# Mutating a minibinder against a Rhodoferax BRCT domain protein

The surface this binder covers, on a BRCT domain-containing protein from Rhodoferax, combines exposed hydrophobic side chains, glycine-rich loops and positive charges.

Target sequence: MLSPKLLRILRSKSPFTEDQISQLTENDGWNWVYTNLSPRKQKQSGSEICFTGFGINDKAELSLKAAEAGLHVVGSVTKGLVFLCVGENPGYSKIAKAQDQNVQLLDAPQFLNLIETGELP

Starting binder, 78 residues: SPEYSEEYQYSLIRFLMRLAEMIENKDPVLAQIIRDKILILEKRKYSNMEMNKILDYFEDLFSKKGLADEFLIVLARQ

Predicted structure:
């Protein structure tokens, strides 16, 4: 039996019928999502953003919102990083590297306002 | 809000188990490193700050090893 989150994604995004979905394992379903809906294969038109200092559920939710808004989510402070979104318990080495590169630092509310309005803080 | 969350520690362990499984065939050495970290995590309580640092550490490591997509897909399962 597939998790509710995976069921929702497959029903809304995949070409699978309900019978086909009922035959998938959890891992097969997530592999389909990775292969067909991977952020890696999204358009490279958005500014890069990295999230640090968040718990796992917040990081997952914020990363999804960033991708849906057209931002390119990255897992490290790359040379091209535009935004570092800093949570409650950040990795200080990432902050230091971002500051050395003049990356704009945001907190979560500032990030959410950015994707809603398009305005920088 | 508590500095320690048993639910978060369980969720982090589950996430790391899924991460190791996702990359087993691509980087079995890294998969074993993750499994060793899980054994360490099971031995005591970790603060939310410690757990966030562990999550950031593996995210950065996966990014540098070219496994960023694998990290993000496992993260999306949360």

The binder's Tyr8, Phe15, Leu55 and Gln78 gather around target Ile56. Binder helix 3 runs past target Thr52, Lys59 and Lys94, while helix 4 reaches target Trp30 and Tyr34.

Every structure here, and every gain, loss or tie, comes from computation rather than measurement. Each design mutates the baseline, the best binder so far.

## Asn48Glu and Arg77Met

Binder Asn48 has no lasting target contact, while Arg77 rests on target Trp30. What happens when they become glutamate and methionine?

Prediction: The pair is predicted to be harmless, and the baseline stays. Neither new residue touches the target steadily, but binder Leu12 now meets target Ile56. Arginine's contact seems dispensable here, or is offset.

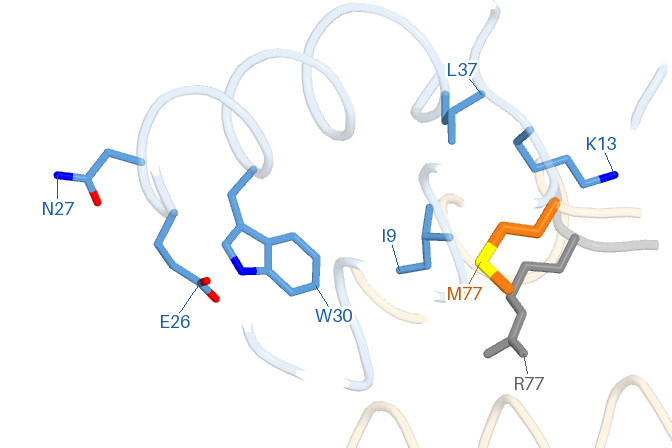
Arg77Met near target Glu26, Asn27 and Trp30, with the old side chain gray, the new one orange and target residues blue. Throughout, dashed lines are the polar contacts of just the one model drawn; the text follows the consensus of the predictions, so the two can differ.

## Phe15His and Asp56Gln

Phe15, in helix 1, lies against target Ile56. Asp56, in helix 3, hydrogen-bonds to target Thr52 and the Gly53 backbone and forms a salt bridge with target Lys59. How do histidine and glutamine compare?

Prediction: The modelled interaction gets much weaker, with no reliable placement of the binder. A more polar ring and a lost charge could each be responsible.

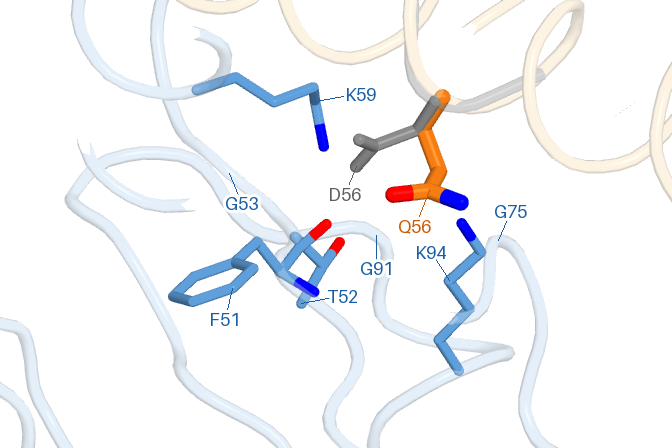
Asp56Gln overlaid on the baseline pose, near target Thr52, Gly53 and Lys59.

## Phe15Leu and Arg77Glu

What if Phe15, beside target Ile56, becomes leucine, and Arg77, on target Trp30, reverses its charge?

Prediction: This is a far poorer predicted binder, and its position is uncertain. Leucine may fill the ring's space badly, or glutamate may be repelled by target Glu26.

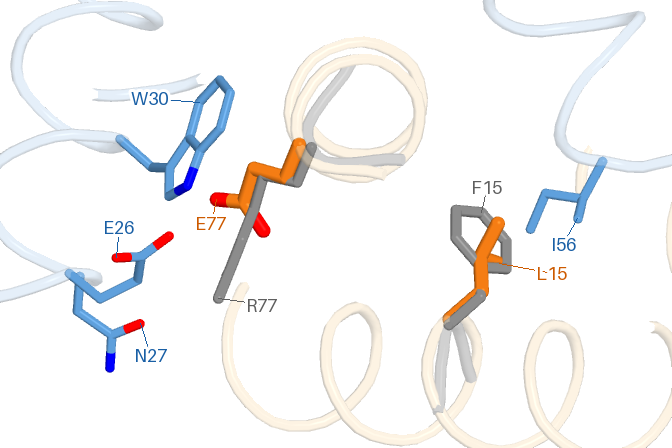
Arg77Glu and Phe15Leu overlaid on the baseline pose, with target Glu26, Trp30 and Ile56.

## Met49Ala and Glu59Gln

In helix 3, Met49 touches target Asn89, while Glu59 lies against target Gly75 and pairs with target Lys59. What comes of shortening one and neutralizing the other?

Prediction: The design is expected to be a much stronger binder and becomes the baseline, carrying both mutations forward. Ala49 still touches target Asn89. Gln59 keeps the Gly75 contact and hydrogen-bonds to target Lys59. Binder Asn52 gains target Phe54, Ala76 meets target Trp30, and Arg77 now sits by target Glu26 and Asn27.

Less bulk may let the binder settle better, and with binder Asp56 already pairing with the lysine, a second acid may be unnecessary. Neither mutation can take the credit alone.

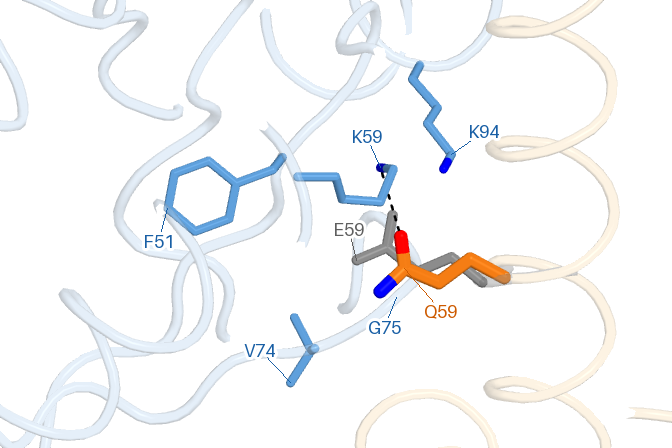
Glu59Gln near target Lys59, Val74 and Gly75.

## Leu55Glu and Gln78Asn

Leu55, in helix 3, nestles against target Ile56 and Lys59, and the terminal Gln78 also touches that isoleucine. How does an acid at 55 fare with a shorter amide at 78?

Prediction: The pair is computed to be strongly unfavorable, leaving no dependable complex. Although glutamate could pair with lysine, a charge against isoleucine is probably costly. Asparagine may also lose reach.

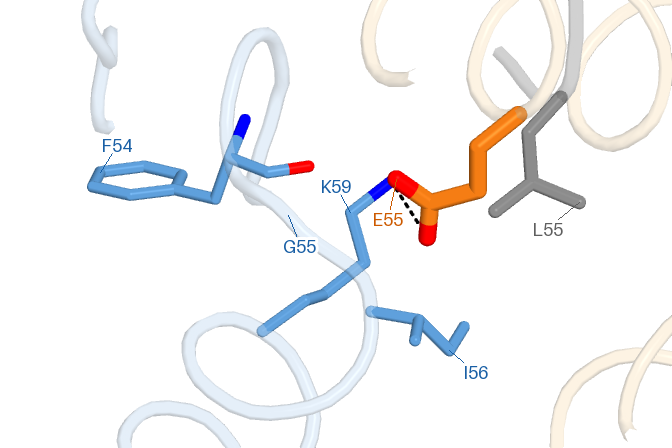
Leu55Glu beside target Ile56 and Lys59.

## Tyr8Phe and Arg77Gln

Tyr8, in helix 1, covers target Gly55 and Ile56. Arg77 touches target Glu26 and hydrogen-bonds to target Asn27. What follows from removing a hydroxyl and a charge?

Prediction: The modelled interaction gets far weaker, and the binder finds no convincing position. Polar contacts may be lost at either site, though arginine's tolerated replacement in the starting design cautions against blaming position 77 alone.

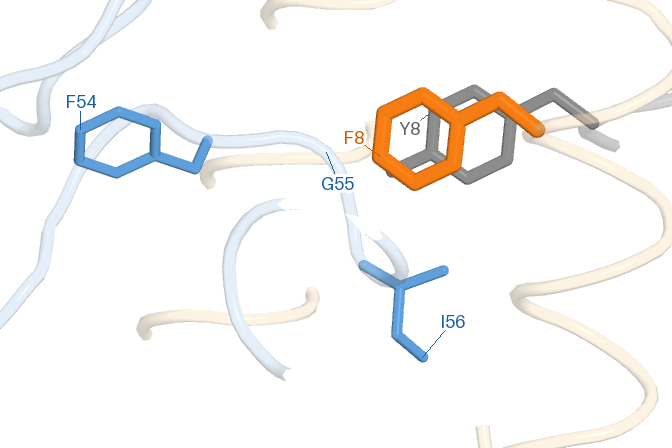
Tyr8Phe beside target Phe54, Gly55 and Ile56.

## Asp56Gln and Ala76Trp

Asp56 links target Thr52, Gly53 and Lys59, and Ala76, in helix 4, touches target Trp30. What do glutamine and a large aromatic ring do here?

Prediction: They are predicted to be very harmful, and the docking is unresolved. Both Asp56Gln designs fare badly, suggesting that the short acid matters, but tryptophan could also crowd the interface.

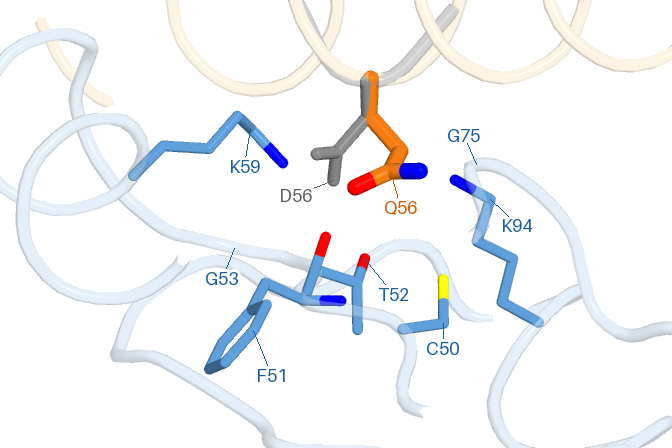
Asp56Gln overlaid on the baseline pose, near target Thr52, Gly53 and Lys59.

## Phe15Tyr and Leu55Val

Phe15 and Leu55 both contact target Ile56, and Leu55 also reaches target Lys59. What is the effect of two conservative mutations?

Prediction: The result is expected to be a much weaker binder, with no trustworthy arrangement. The added hydroxyl may be awkward to bury, while valine is shorter than leucine and less suited to a helix.

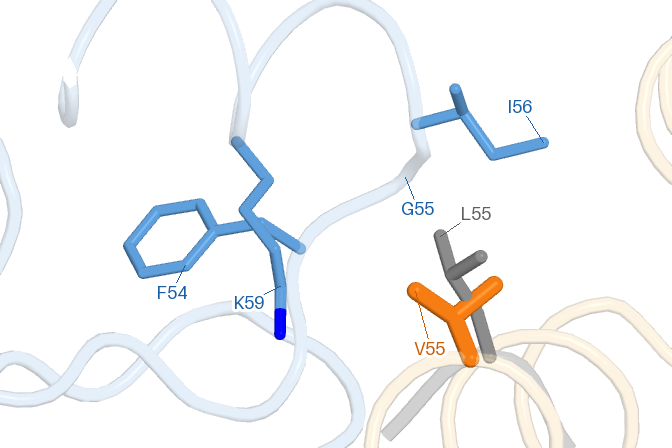
Leu55Val near target Ile56 and Lys59.

## Leu75Met and Ala76Leu

In helix 4, Leu75 sits against target Ile56, Lys59 and Ala60, and Ala76 against target Trp30. How do longer hydrophobic side chains fare?

Prediction: They are computed to be highly unfavorable, and the binder's location is unclear. As with tryptophan, position 76 may lack room, or methionine may fit less snugly than leucine.

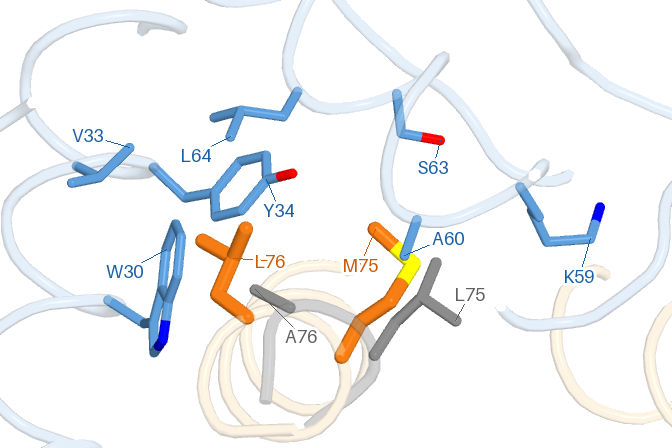
Leu75Met and Ala76Leu overlaid on the baseline pose, near target Trp30, Tyr34, Lys59 and Ala60.

## Leu55Lys and Lys64Arg

Leu55 touches target Ile56 and Lys59, while Lys64, also in helix 3, has no persistent target partner. What if they become lysine and arginine?

Prediction: The modelled interaction gets much weaker, without a settled binding mode. Position 55 is the likelier cause, since it puts a positive charge beside target Lys59 and reduces hydrophobic cover.

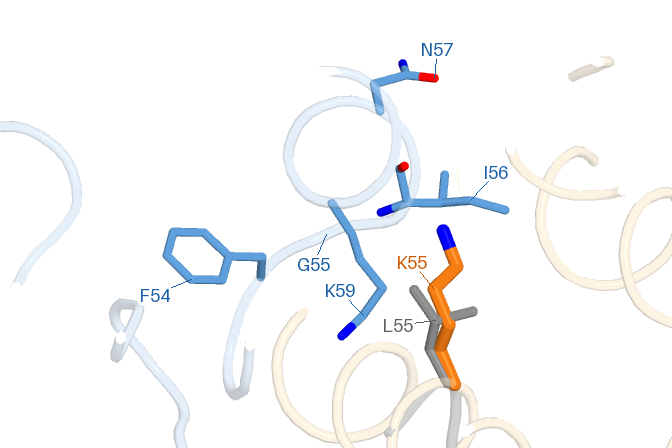
Leu55Lys overlaid on the baseline pose, beside target Ile56 and Lys59.

## Asp56Ala and Leu75Thr

Asp56 bonds to target Thr52, Gly53 and Lys59, and Leu75 lies on target Ile56, Lys59 and Ala60. What happens when both shrink?

Prediction: This is a far poorer predicted binder that cannot be placed reliably. Alanine cannot make aspartate's side-chain bonds, and threonine offers less hydrophobic surface, so both may contribute.

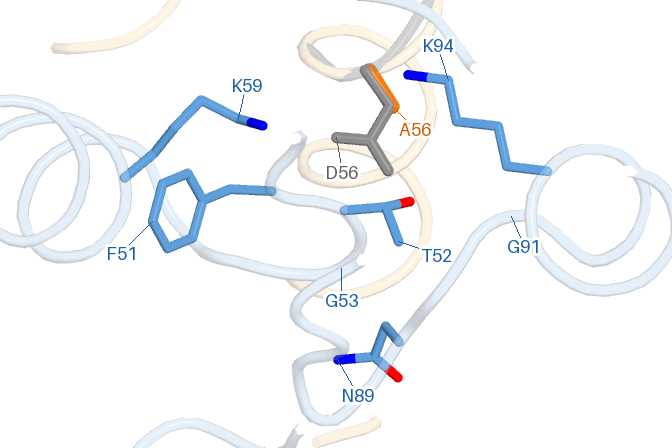
Asp56Ala overlaid on the baseline pose, near target Thr52, Gly53 and Lys59.

## Asp60Gln and Gln78Asp

Asp60, in helix 3, touches target Lys94, and Gln78 touches target Ile56. What does swapping the acid and the amide do?

Prediction: The swap is predicted to be very harmful, leaving the complex ill-defined. It removes a negative charge near a lysine and adds one beside an isoleucine, either of which could be costly.

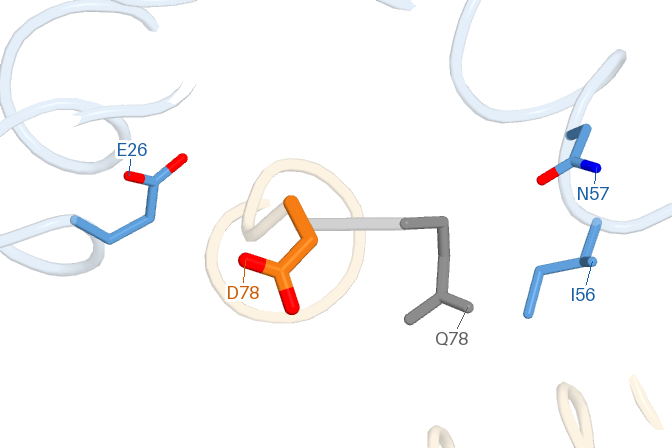
Gln78Asp overlaid on the baseline pose, near target Glu26, Ile56 and Asn57.

## Leu55Tyr and Leu75Ala

Both leucines contact target Ile56 and Lys59, with Leu75 extending to target Ala60. What if one grows and the other shrinks?

Prediction: The design is expected to be a far weaker binder, and its orientation is doubtful. Tyrosine may crowd one site while alanine leaves a gap at the other.

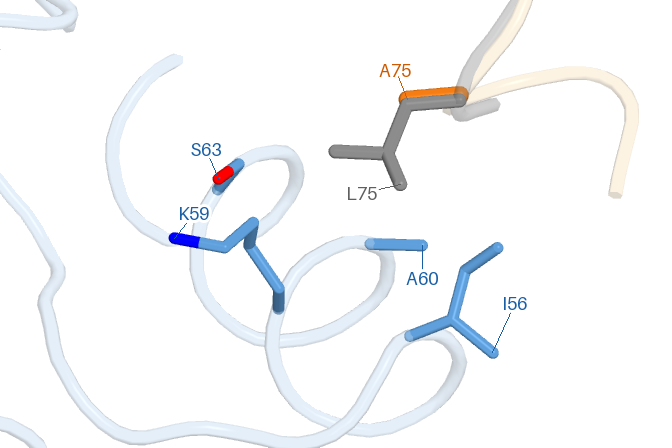
Leu75Ala overlaid on the baseline pose, near target Ile56, Lys59 and Ala60.

## Leu55Phe and Arg77Ile

Leu55 meets target Ile56 and Lys59, and Arg77 meets target Glu26 and Asn27. How does a more hydrophobic pair compare?

Prediction: It is computed to be strongly unfavorable, with no credible docking. Every replacement of Leu55 has accompanied a large loss, suggesting that shape matters as well as hydrophobicity. Isoleucine also cannot reproduce arginine's hydrogen bond.

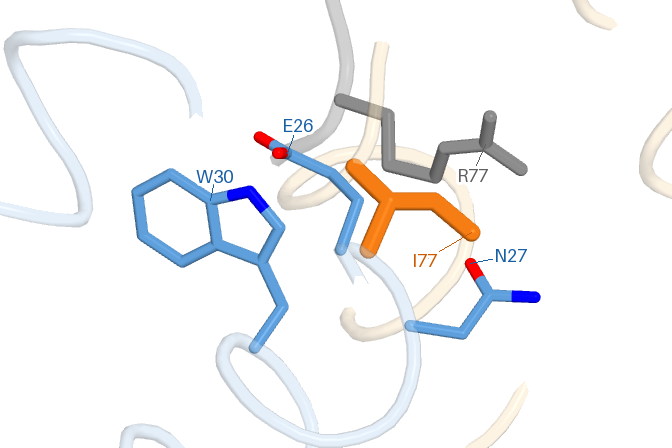
Arg77Ile overlaid on the baseline pose, near target Glu26, Asn27 and Trp30.

## Asp60Asn and Leu75Ala

Asp60 adjoins target Lys94, and Leu75 covers target Ile56, Lys59 and Ala60. What follows from neutralizing the first and trimming the second?

Prediction: The modelled interaction gets far weaker, and the placement is uncertain. Both Leu75Ala designs fare badly, consistent with lost packing, though the missing charge may also count.

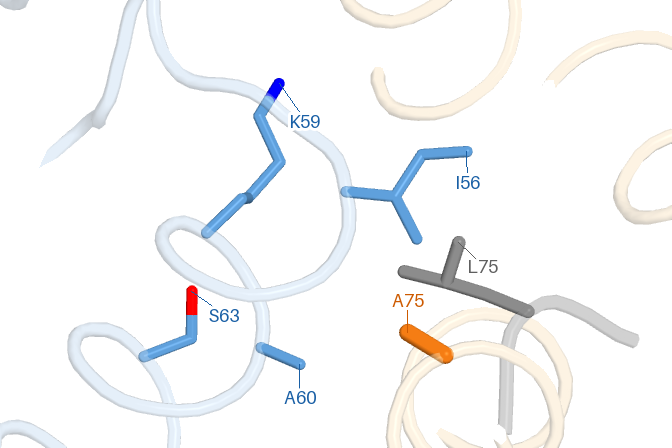
Leu75Ala beside target Ile56, Lys59 and Ala60.

## Asp60Leu and Asp69Ile

Asp60 contacts target Lys94, while Asp69, in helix 4, forms a salt bridge with target Arg40. What do hydrophobic residues do in their place?

Prediction: They make a much poorer predicted binder, with no well-defined fit. Two basic target residues lose acidic neighbors, plausibly reducing electrostatic attraction.

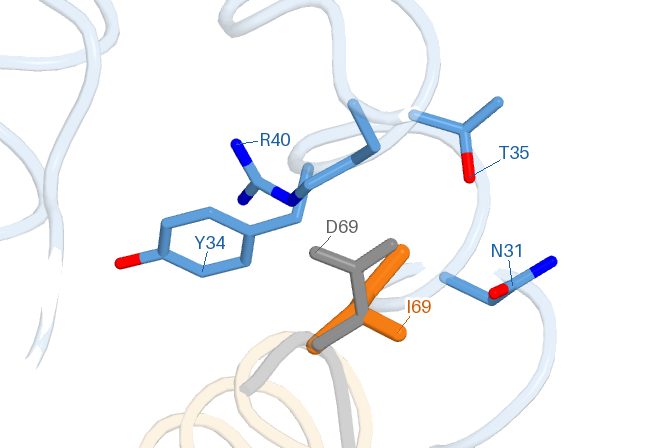
Asp69Ile overlaid on the baseline pose, near target Tyr34, Thr35 and Arg40.

## Met22Phe and Asn25Lys

In helix 1, Met22 only grazes target Asn27, and Asn25 makes no regular target contact. What do phenylalanine and lysine bring?

Prediction: The pair is predicted to be helpful, and both mutations enter the baseline. Phe22 rests against target Asn27, while Lys25 has no steady partner. Binder Asn52 gains a hydrogen bond to target Asn89, Gln59 leans on target Lys59, and Lys64 reaches target Ser76. The ring may fill space at the interface edge, although its effect cannot be separated from lysine's.

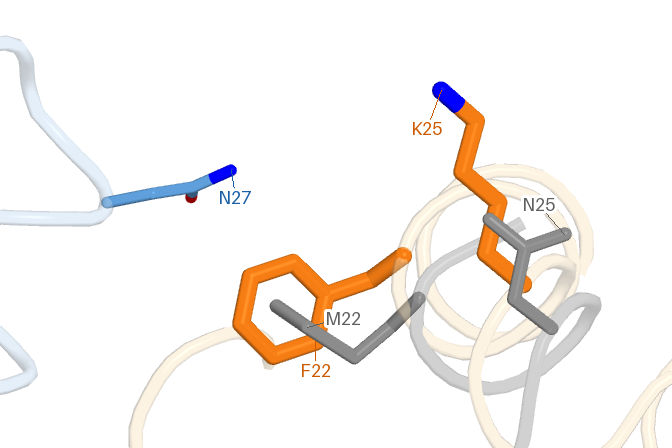
Met22Phe and Asn25Lys, with target Asn27.

## What this target wants from a binder

The best design carries Met22Phe, Asn25Lys, Met49Ala and Glu59Gln. It is expected to be a much stronger binder than the start, and its interface is modelled with confidence.

Final binder: SPEYSEEYQYSLIRFLMRLAEFIEKKDPVLAQIIRDKILILEKRKYSNAEMNKILDYFQDLFSKKGLADEFLIVLARQ

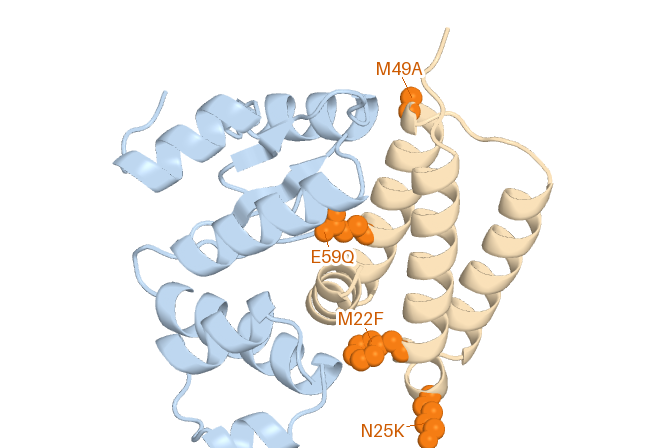
The final complex, with the target pale blue, the binder pale orange and side chains that differ from the start as orange spheres.

Because all mutations come in pairs, preferences at single positions are inferences. The predictions favor a closely fitted, largely hydrophobic cluster around target Ile56: aromatic Tyr8 and Phe15, leucines at 55 and 75, and Gln78 at the edge. In the final model, Tyr8 also hydrogen-bonds to the backbone of that isoleucine.

Alongside it, they favor a short acid at binder position 56 for target Thr52, Gly53 and Lys59, an acid at 60 near target Lys94, and a small residue at 76 against target Trp30. The predicted gains come from alanine at 49 with a neutral amide at 59, and from an aromatic ring at 22 with lysine at 25.

The predictions argue against resizing or charging the two leucines, replacing Phe15, removing the acids at 56 and 60, or adding bulk at 76.